Mutations in a nanobody designed against ribosomal protein uL18

The target was large ribosomal subunit protein uL18 from Mycoplasmoides genitalium.

Target sequence: MTRNDKRRIRHKRIVKKIRLTNLNNRVVLIVIKSLKNISVQAWDFSKNVVLTSSSSLQLKLKNGNKENAKLVGMDIATKLIKLNQKDVVFDTGGSKYHGRIAALAEGARAKGLNF

Starting nanobody sequence: QVQLVESGGGLVQAGGSLRLSCAASGFTGSIITMGWYRQAPGKEREFVAAIIVISGRTYYADSVKGRFTISRDNAKNTVYLQMNSLKPEDTAVYYCAVTEINPSDLTPSPPYWGQGTQVTVSS

Predicted complex (target, then binder):
């Protein structure tokens, strides 16, 4: 067994273990909005880490209105798909599923996130 | 300066209860998550519970669901962990973790960690 074979076997085992754990602790999308901007963070609480994030500021958008919120949703989804994270929990902050939050969610679903 | 002050640890018999507290101060941004992690000797630190500040939504490790409850006091930026029906396998150092958002670019901070409080559950 070569050194590359041993490395590949360890990697496959680690990836399988991470995937089994993620069935119980899905990535959580936390939406944070202000008067001028909107942002979203993809949390993995099992590791206390933000896997990725997006915002109207990061995308250099003028504001965080509904149209731009959709772009933020599309961006976070594109980034998460690259990380093989398709199934997420969407946290609305206790707010109604409406307006800018609904637009962000629409963008995220359009780019392949399931929630 | 950022400070996390943990308290409430101690020795308790199996089946007993403890309540942990973590007071957070010195943050310049908004706190977005607060949580508890634990580390038993010779093991990796593991997730116990978290609360999302803006929604109040809580998440638990499967091993503690139904026994532990995370909560917070908005007025004091304090997070609690009520631990009921304690088992010897709950023995660990419990760490408070807090993340704030950076107001300039809306990115989360790296997590802040407390010093830990020891919980020992005797059989």
């Amino acid at each position: 067994m070569t050194r590359n074979d041993k490395r590949r076997i360890r990697h496959k085992r680690i990836v399988k273990k991470i995937r089994l754990t993620n069935l119980n602790n899905r990535v959580v999308l936390i939406v944070i909005k202000s008067l001028k901007n909107i942002s979203v963070q993809a949390w993995d609480f099992s590791k206390n880490v933000v896997l990725t994030s997006s915002s109207s500021l990061q995308l250099k958008l003028k504001n965080g209105n509904k149209e731009n919120a959709k772009l933020v949703g599309m961006d976070i989804a594109t980034k998460l798909i690259k990380l093989n994270q398709k199934d997420v929990v969407f946290d609305t902050g206790g707010s109604k599923y409406h307006g800018r939050i609904a637009a962000l969610a629409e963008g995220a679903r359009a780019k392949g996130l399931n929630f | 300066q950022v400070q996390l002050v943990e308290s409430g640890g101690g020795l308790v018999q199996a089946g007993g209860s403890l309540r942990l507290s973590c007071a957070a101060s010195g943050f310049t941004g908004s706190i977005i998550t607060m949580g508890w992690y634990r580390q038993a000797p010779g093991k990796e630190r593991e997730f116990v519970a978290a609360i999302i500040v803006i929604s109040g939504r809580t998440y638990y490790a499967d091993s503690v669901k139904g026994r532990f409850t995370i909560s917070r006091d908005n007025a004091k930026n304090t997070v609690y962990l009520q631990m009921n029906s304690l088992k010897p396998e709950d023995t660990a150092v419990y760490y408070c973790a807090v993340t704030e958002i950076n107001p300039s670019d809306l990115t989360p901070s790296p997590p802040y960690w407390g010093q830990g409080t020891q919980v020992t559950v005797s059989s």

All structures and binding effects described here were predicted by computation, and none was measured in an experiment.

The first variant, S55N in the nanobody's CDR2, scored below the starting design. Asparagine did what serine had done, hydrogen bonding to target Asp91 and resting against Gly93. Nearby, however, binder Ile52 lost its contact with Asp91 and binder Ile54 came away from Gly93. The larger side chain may have displaced its neighbors, at a cost that a new hydrogen bond from framework Tyr37 to target Asn48 did not repay.

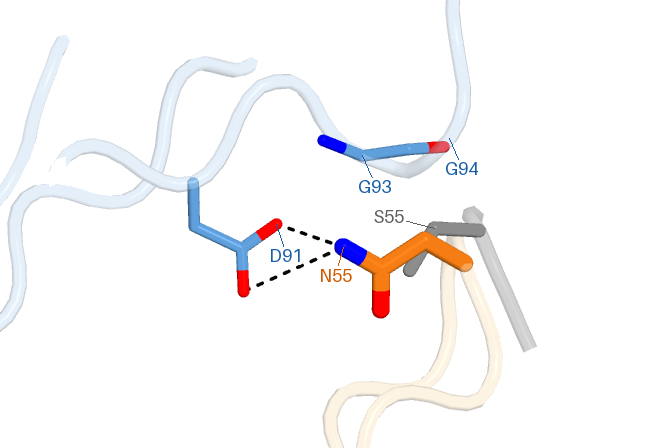
S55N beside target Asp91, Gly93 and Gly94, with the old side chain in gray, the new one in orange and target residues in blue. Each close-up shows one of several predicted models, with close polar atoms joined by dashes; only those that persist from model to model count as bonds in the text.

P108G and P111E, both in CDR3, together ranked far worse than the starting design. Binder Pro108 had lain against target Gln41 and Val50, and Pro111 against target Asn48. The variant could not be placed reliably on the target, so there were no new contacts to read. Removing two prolines may have loosened the loop, but the effects of the two mutations could not be separated.

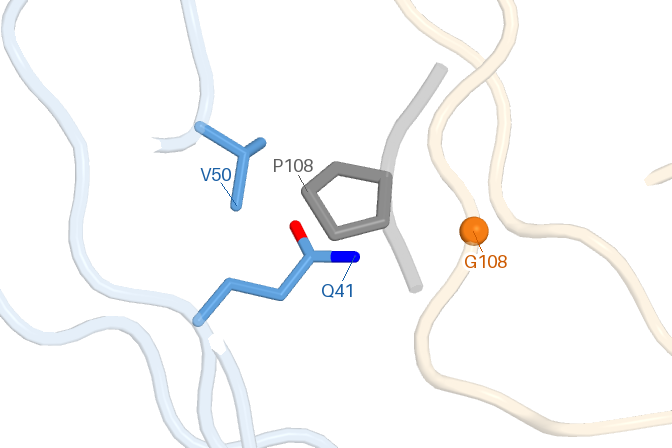
P108G with target Gln41 and Val50.

The pair I54N and T99I was computed to be unfavorable relative to the start. In CDR2, Asn54 only grazed target Ile32 and Gly93, where isoleucine had packed against the glycine. In CDR3, Ile99 met target Trp43 as threonine had. Binder Arg57 gained a salt bridge to target Asp91, but binder Ser55 lost its hydrogen bond there, and packing on target Phe45 and Ser46 by binder Ile52 and Phe47 disappeared. Those losses may have outweighed the gains.

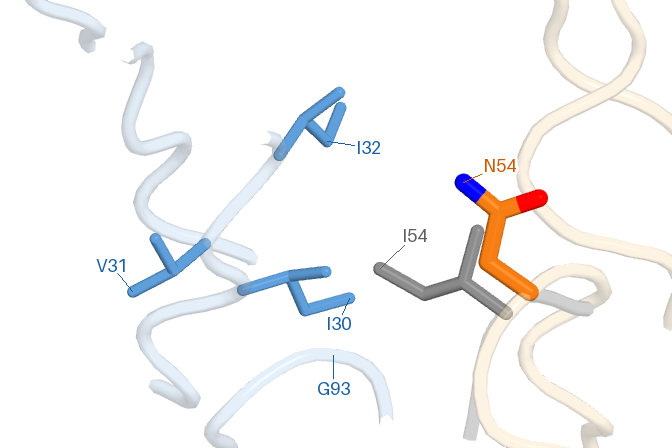
I54N near target Ile30, Val31, Ile32 and Gly93.

Combining R57F with P108W also scored below the start. Binder Phe57 packed against target Val15 and Asp91, where arginine had made only glancing contacts, and Trp108 spread over target Ile30, Gln41 and Trp43. Meanwhile binder Thr33 lost its contact with Trp43. The bulky indole may have competed for a surface already in use; in any case, the added aromatic packing did not improve the prediction.

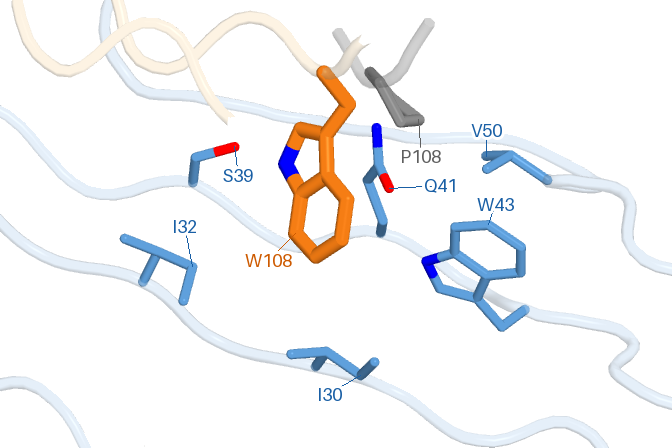
P108W among target Ile30, Ile32, Ser39, Gln41, Trp43 and Val50.

A variant carrying I32A in CDR1 and D105Q in CDR3 ranked worse than the start. The binder's Ile32 had brushed the target's Ile32, Gln41 and Trp43, whereas alanine made no lasting contact. Gln105 stayed at the margin, near target Leu57. Lost hydrophobic bulk in CDR1 was a possible cause, although such light contacts explained little.

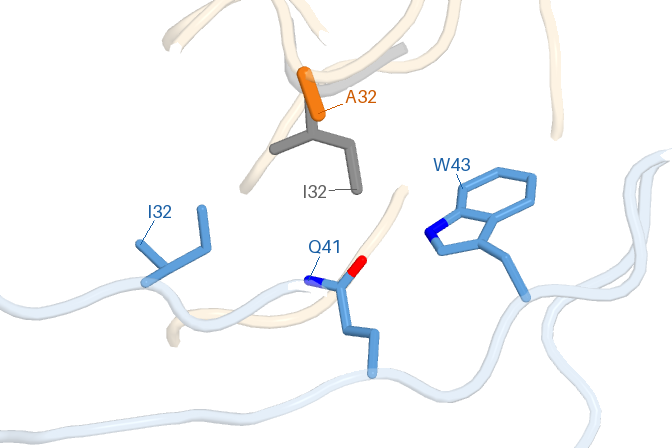
Binder mutation I32A opposite target Ile32, Gln41 and Trp43.

Two serine substitutions in CDR3, D105S and P108S, scored above the start and were carried forward in the best design so far. Ser105 lightly touched target Leu57, as aspartate had, and Ser108 sat more loosely against target Gln41 and Val50 than proline. The contacts therefore did not account for the gain. Small polar residues may have let the loop settle more comfortably.

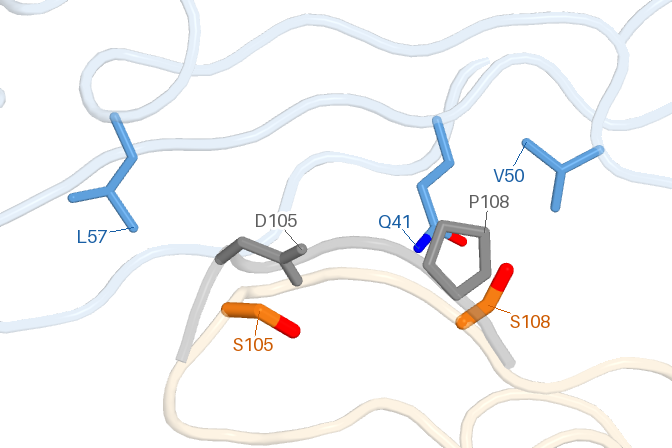
P108S and D105S with target Gln41, Val50 and Leu57.

Introducing I101P while restoring proline with S108P was computed to be strongly unfavorable against the new best design so far. Binder Ile101 had packed against target Ile32, and Ser108 had skimmed Gln41 and Val50, but the variant gave no trustworthy binding arrangement. Since the starting design had accommodated Pro108, suspicion fell more on Pro101, which would both remove a branched hydrophobic side chain and constrain the backbone. It was not tested alone.

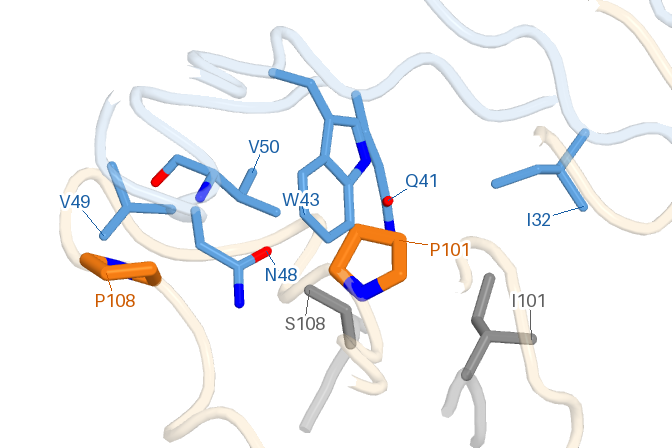
S108P and I101P laid onto the earlier design's pose, near target Ile32, Gln41, Trp43 and Val50.

S105G with T107M ranked far worse than the best design so far. Gly105 grazed target Ile32 and Ser39 instead of Leu57, and Met107 lost the faint contact threonine had made with target Gln41. Between them, binder Leu106 came off target Ser39. This suggested a rearranged loop tip, with residues that scarcely met the target helping to position one that did.

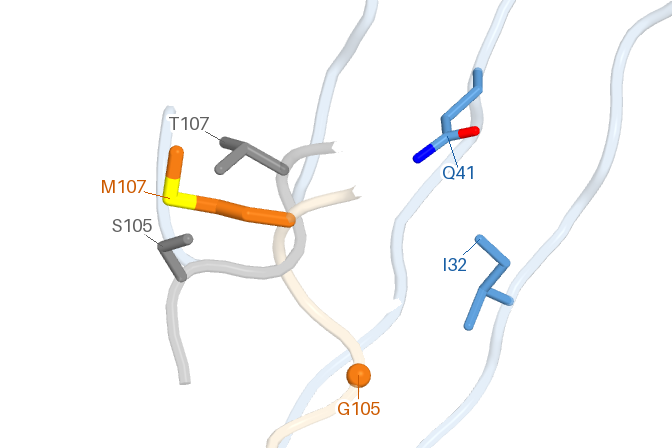
T107M and S105G with target Ile32 and Gln41.

In CDR2, I52V and R57W together were computed to be favorable, and both joined the best design so far. The shorter Val52 kept contact with target Ile30 and Asp91 but did not reach Phe45. Arg57, which by then formed a salt bridge with target Asp91, gave way to a tryptophan packed against the same residue. A broad ring may have suited this site better than an ion pair, whose benefit is often offset by the cost of shedding water.

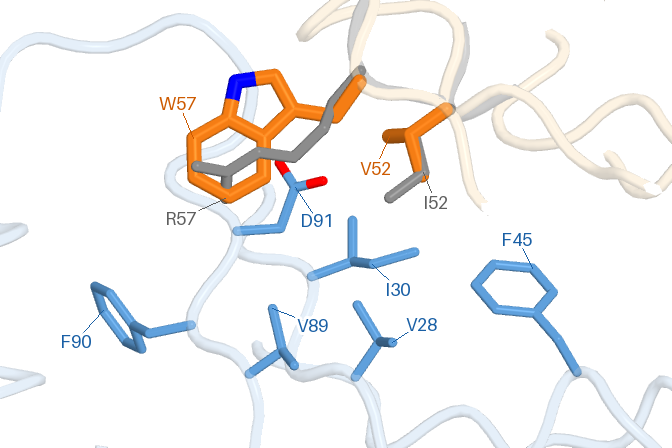
R57W and I52V with target Val28, Ile30, Phe45, Val89, Phe90 and Asp91.

The single CDR1 mutation S30R scored above that design and was kept. Serine had made no persistent contact, while the longer arginine just reached target Ile32 and Lys33. Binder Val52 also came to pack against target Phe45. Attraction to the like-charged lysine could not explain the gain, so a small change in how the nanobody sat seemed more plausible.

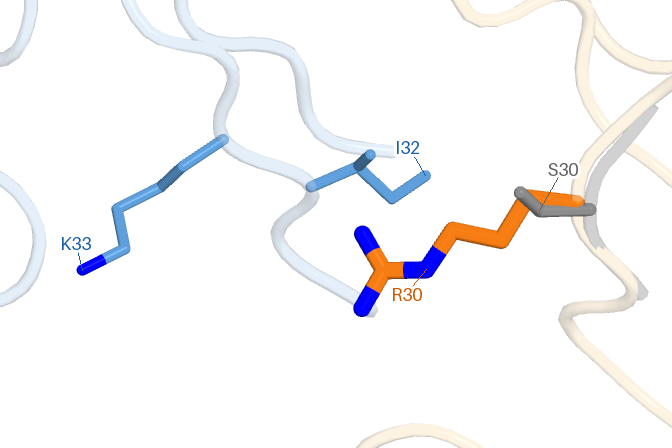
S30R beside target Ile32 and Lys33.

W57R paired with T107V ranked worse than the best design so far, which now carried Arg30. Trp57 had lain across target Asp91, Gly93 and Gly94, and arginine replaced that packing with a hydrogen bond to the backbone of target Phe90. Binder Val52 lost its contacts with Phe45 and Asp91, although binder Ile54 and Leu106 gained some packing. Neither residue at position 107 engaged the target steadily, which pointed tentatively to position 57.

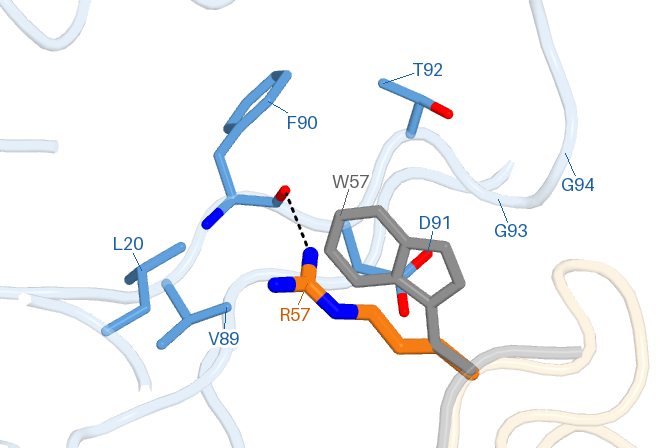
W57R with target Leu20 and the loop from Val89 to Gly94.

With R30G and T33Y in CDR1, the nanobody scored far below the best design so far. Glycine gave up the light contacts of Arg30 with target Ile32 and Lys33. Tyr33 still packed against target Trp43 and Phe45, as threonine had, but binder Val52 lost Phe45. The large ring may have crowded this aromatic patch, though removing the helpful arginine could also have contributed.

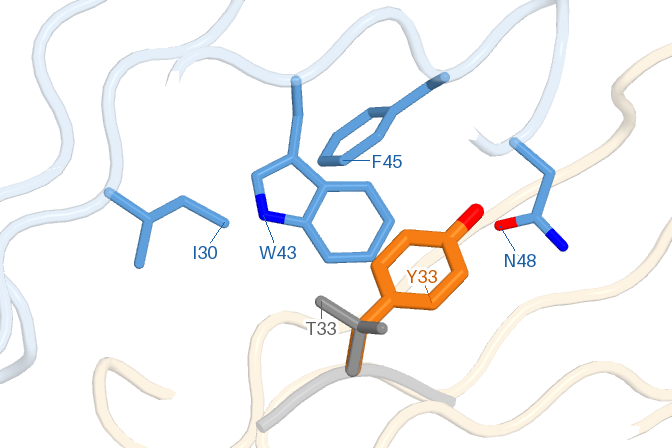
T33Y with target Ile30, Trp43, Phe45 and Asn48.

On its own, W57R was computed to be unfavorable. Again arginine hydrogen bonded to the backbone of target Phe90 instead of covering Asp91, Gly93 and Gly94, and again binder Val52 parted from target Phe45. This comparison with the best design so far isolated tryptophan's advantage over arginine. Glycines leave the backbone accessible, and a flat indole probably fitted that surface better than a flexible, charged chain.

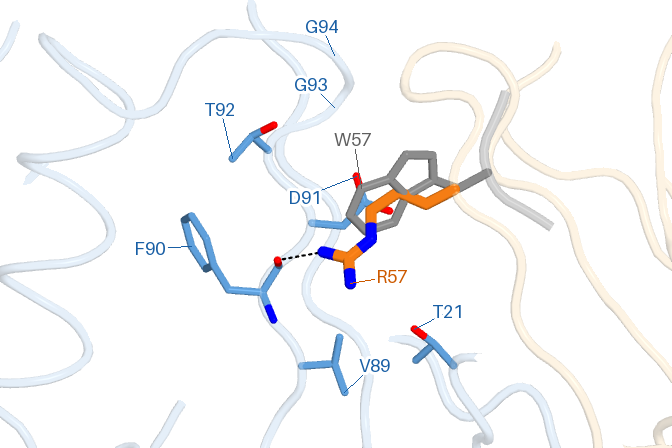
W57R with target Thr21 and residues Val89 through Gly94.

Replacing two CDR2 aromatics through W57Q and Y59L ranked far worse than the best design so far. Gln57 only skimmed target Val28, Val89 and Asp91. Tyr59 had packed against target Val28 and Phe45 while hydrogen bonding to Asp91; leucine kept Phe45 and reached target Leu23, but lost Val28 and had no hydroxyl for the bond. Binder Val52 also left Phe45. Together the mutations appeared to strip much of CDR2's hold around Asp91.

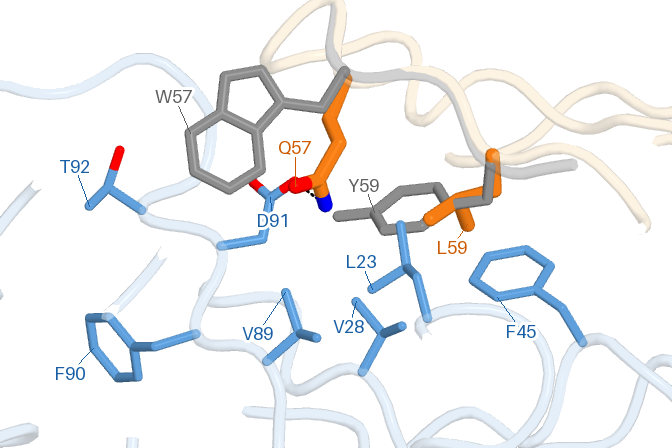
W57Q and Y59L near target Leu23, Val28, Phe45, Val89 and Asp91.

Y59P with P111L scored far below the best design so far, and no dependable complex was predicted. Proline could supply neither the ring nor the hydroxyl that Tyr59 had presented to target Val28, Phe45 and Asp91, and it may have distorted the binder's backbone. Leucine at 111 simultaneously replaced a proline that had rested on target Asn48, so either mutation could have been responsible.

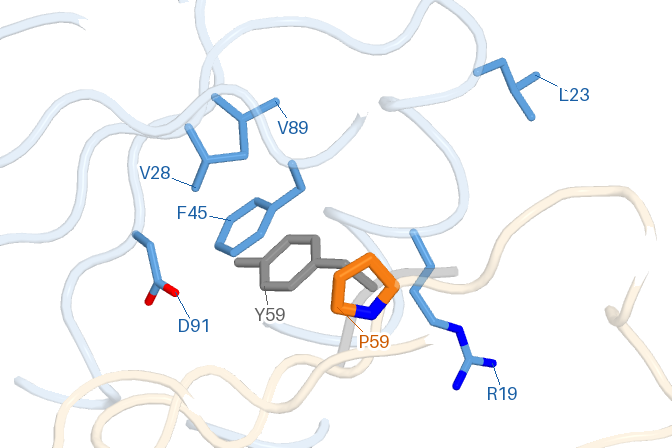
Y59P with target Arg19, Leu23, Val28, Phe45, Val89 and Asp91.

The combination of T33F and S55M was computed to be highly unfavorable, again without a reliable placement on the target. Thr33 had fitted against target Trp43 and Phe45, and binder Ser55 had hydrogen bonded to target Asp91. Phenylalanine may have been too large at 33, as suspected for tyrosine, while methionine lacked the hydroxyl to pair with the carboxylate.

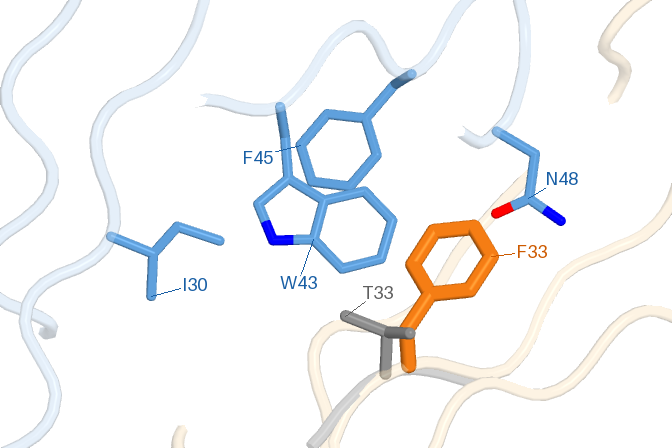
T33F among target Ile30, Trp43, Phe45 and Asn48.

The reversion S105D ranked about level with the best design so far, and Ser105 was retained. Either residue only brushed target Leu57. A hydrogen bond that binder Ser108 had by then formed with target Gln41 disappeared without evident cost. This hinted that the earlier gain from the two serines owed more to P108S, although the surrounding sequence had since changed.

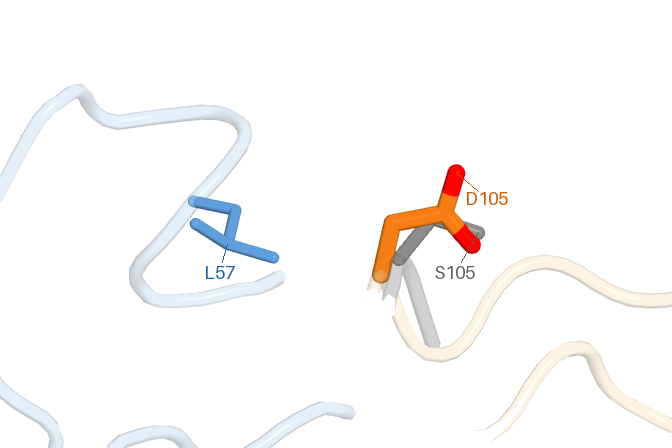
S105D beside target Leu57.

The best design overall carried S30R, I52V, R57W, D105S and P108S. It ranked far better than the start, and its interface was predicted with confidence.

Final nanobody sequence: QVQLVESGGGLVQAGGSLRLSCAASGFTGRIITMGWYRQAPGKEREFVAAIVVISGWTYYADSVKGRFTISRDNAKNTVYLQMNSLKPEDTAVYYCAVTEINPSSLTSSPPYWGQGTQVTVSS

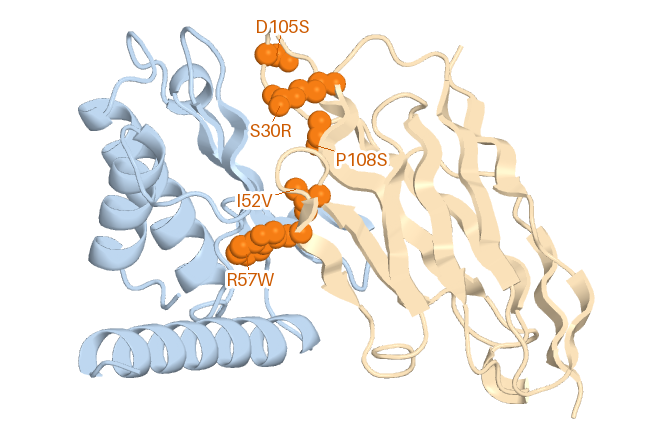
The whole final complex, with the target in pale blue, the binder in pale orange and side chains that differ from the start as orange spheres.

The predictions favored a binder that covered the target's hydrophobic patch of Val28, Ile30, Trp43 and Phase45 with compact side chains at Thr33, Ala50, Val52 and Thr99, supported by aromatic Phe47 and Tyr59. Framework Tyr37 hydrogen bonded to the Phe45 backbone and to target Asn48, against which binder Pro111 and Trp113 also packed, though the framework positions were never varied. At the target's loop from Asp91 to Gly94, the preferred arrangement was a flat tryptophan at 57, with hydroxyls from Ser55 and Tyr59 available to Asp91. In CDR3, hydrophobic Ile101 met target Ile32 and Leu106 lay along target Asn37 to Ser39, with a small polar Ser108 beside target Gln41. At the edge, arginine was favored over serine at 30, and position 105 accepted serine or aspartate.

Single mutations argued against asparagine at 55 and arginine at 57. With less certainty, because the mutations came in pairs, the predictions also favored avoiding large aromatics at 33, the loss of Tyr59 or Pro111, and new glycines or prolines in CDR3.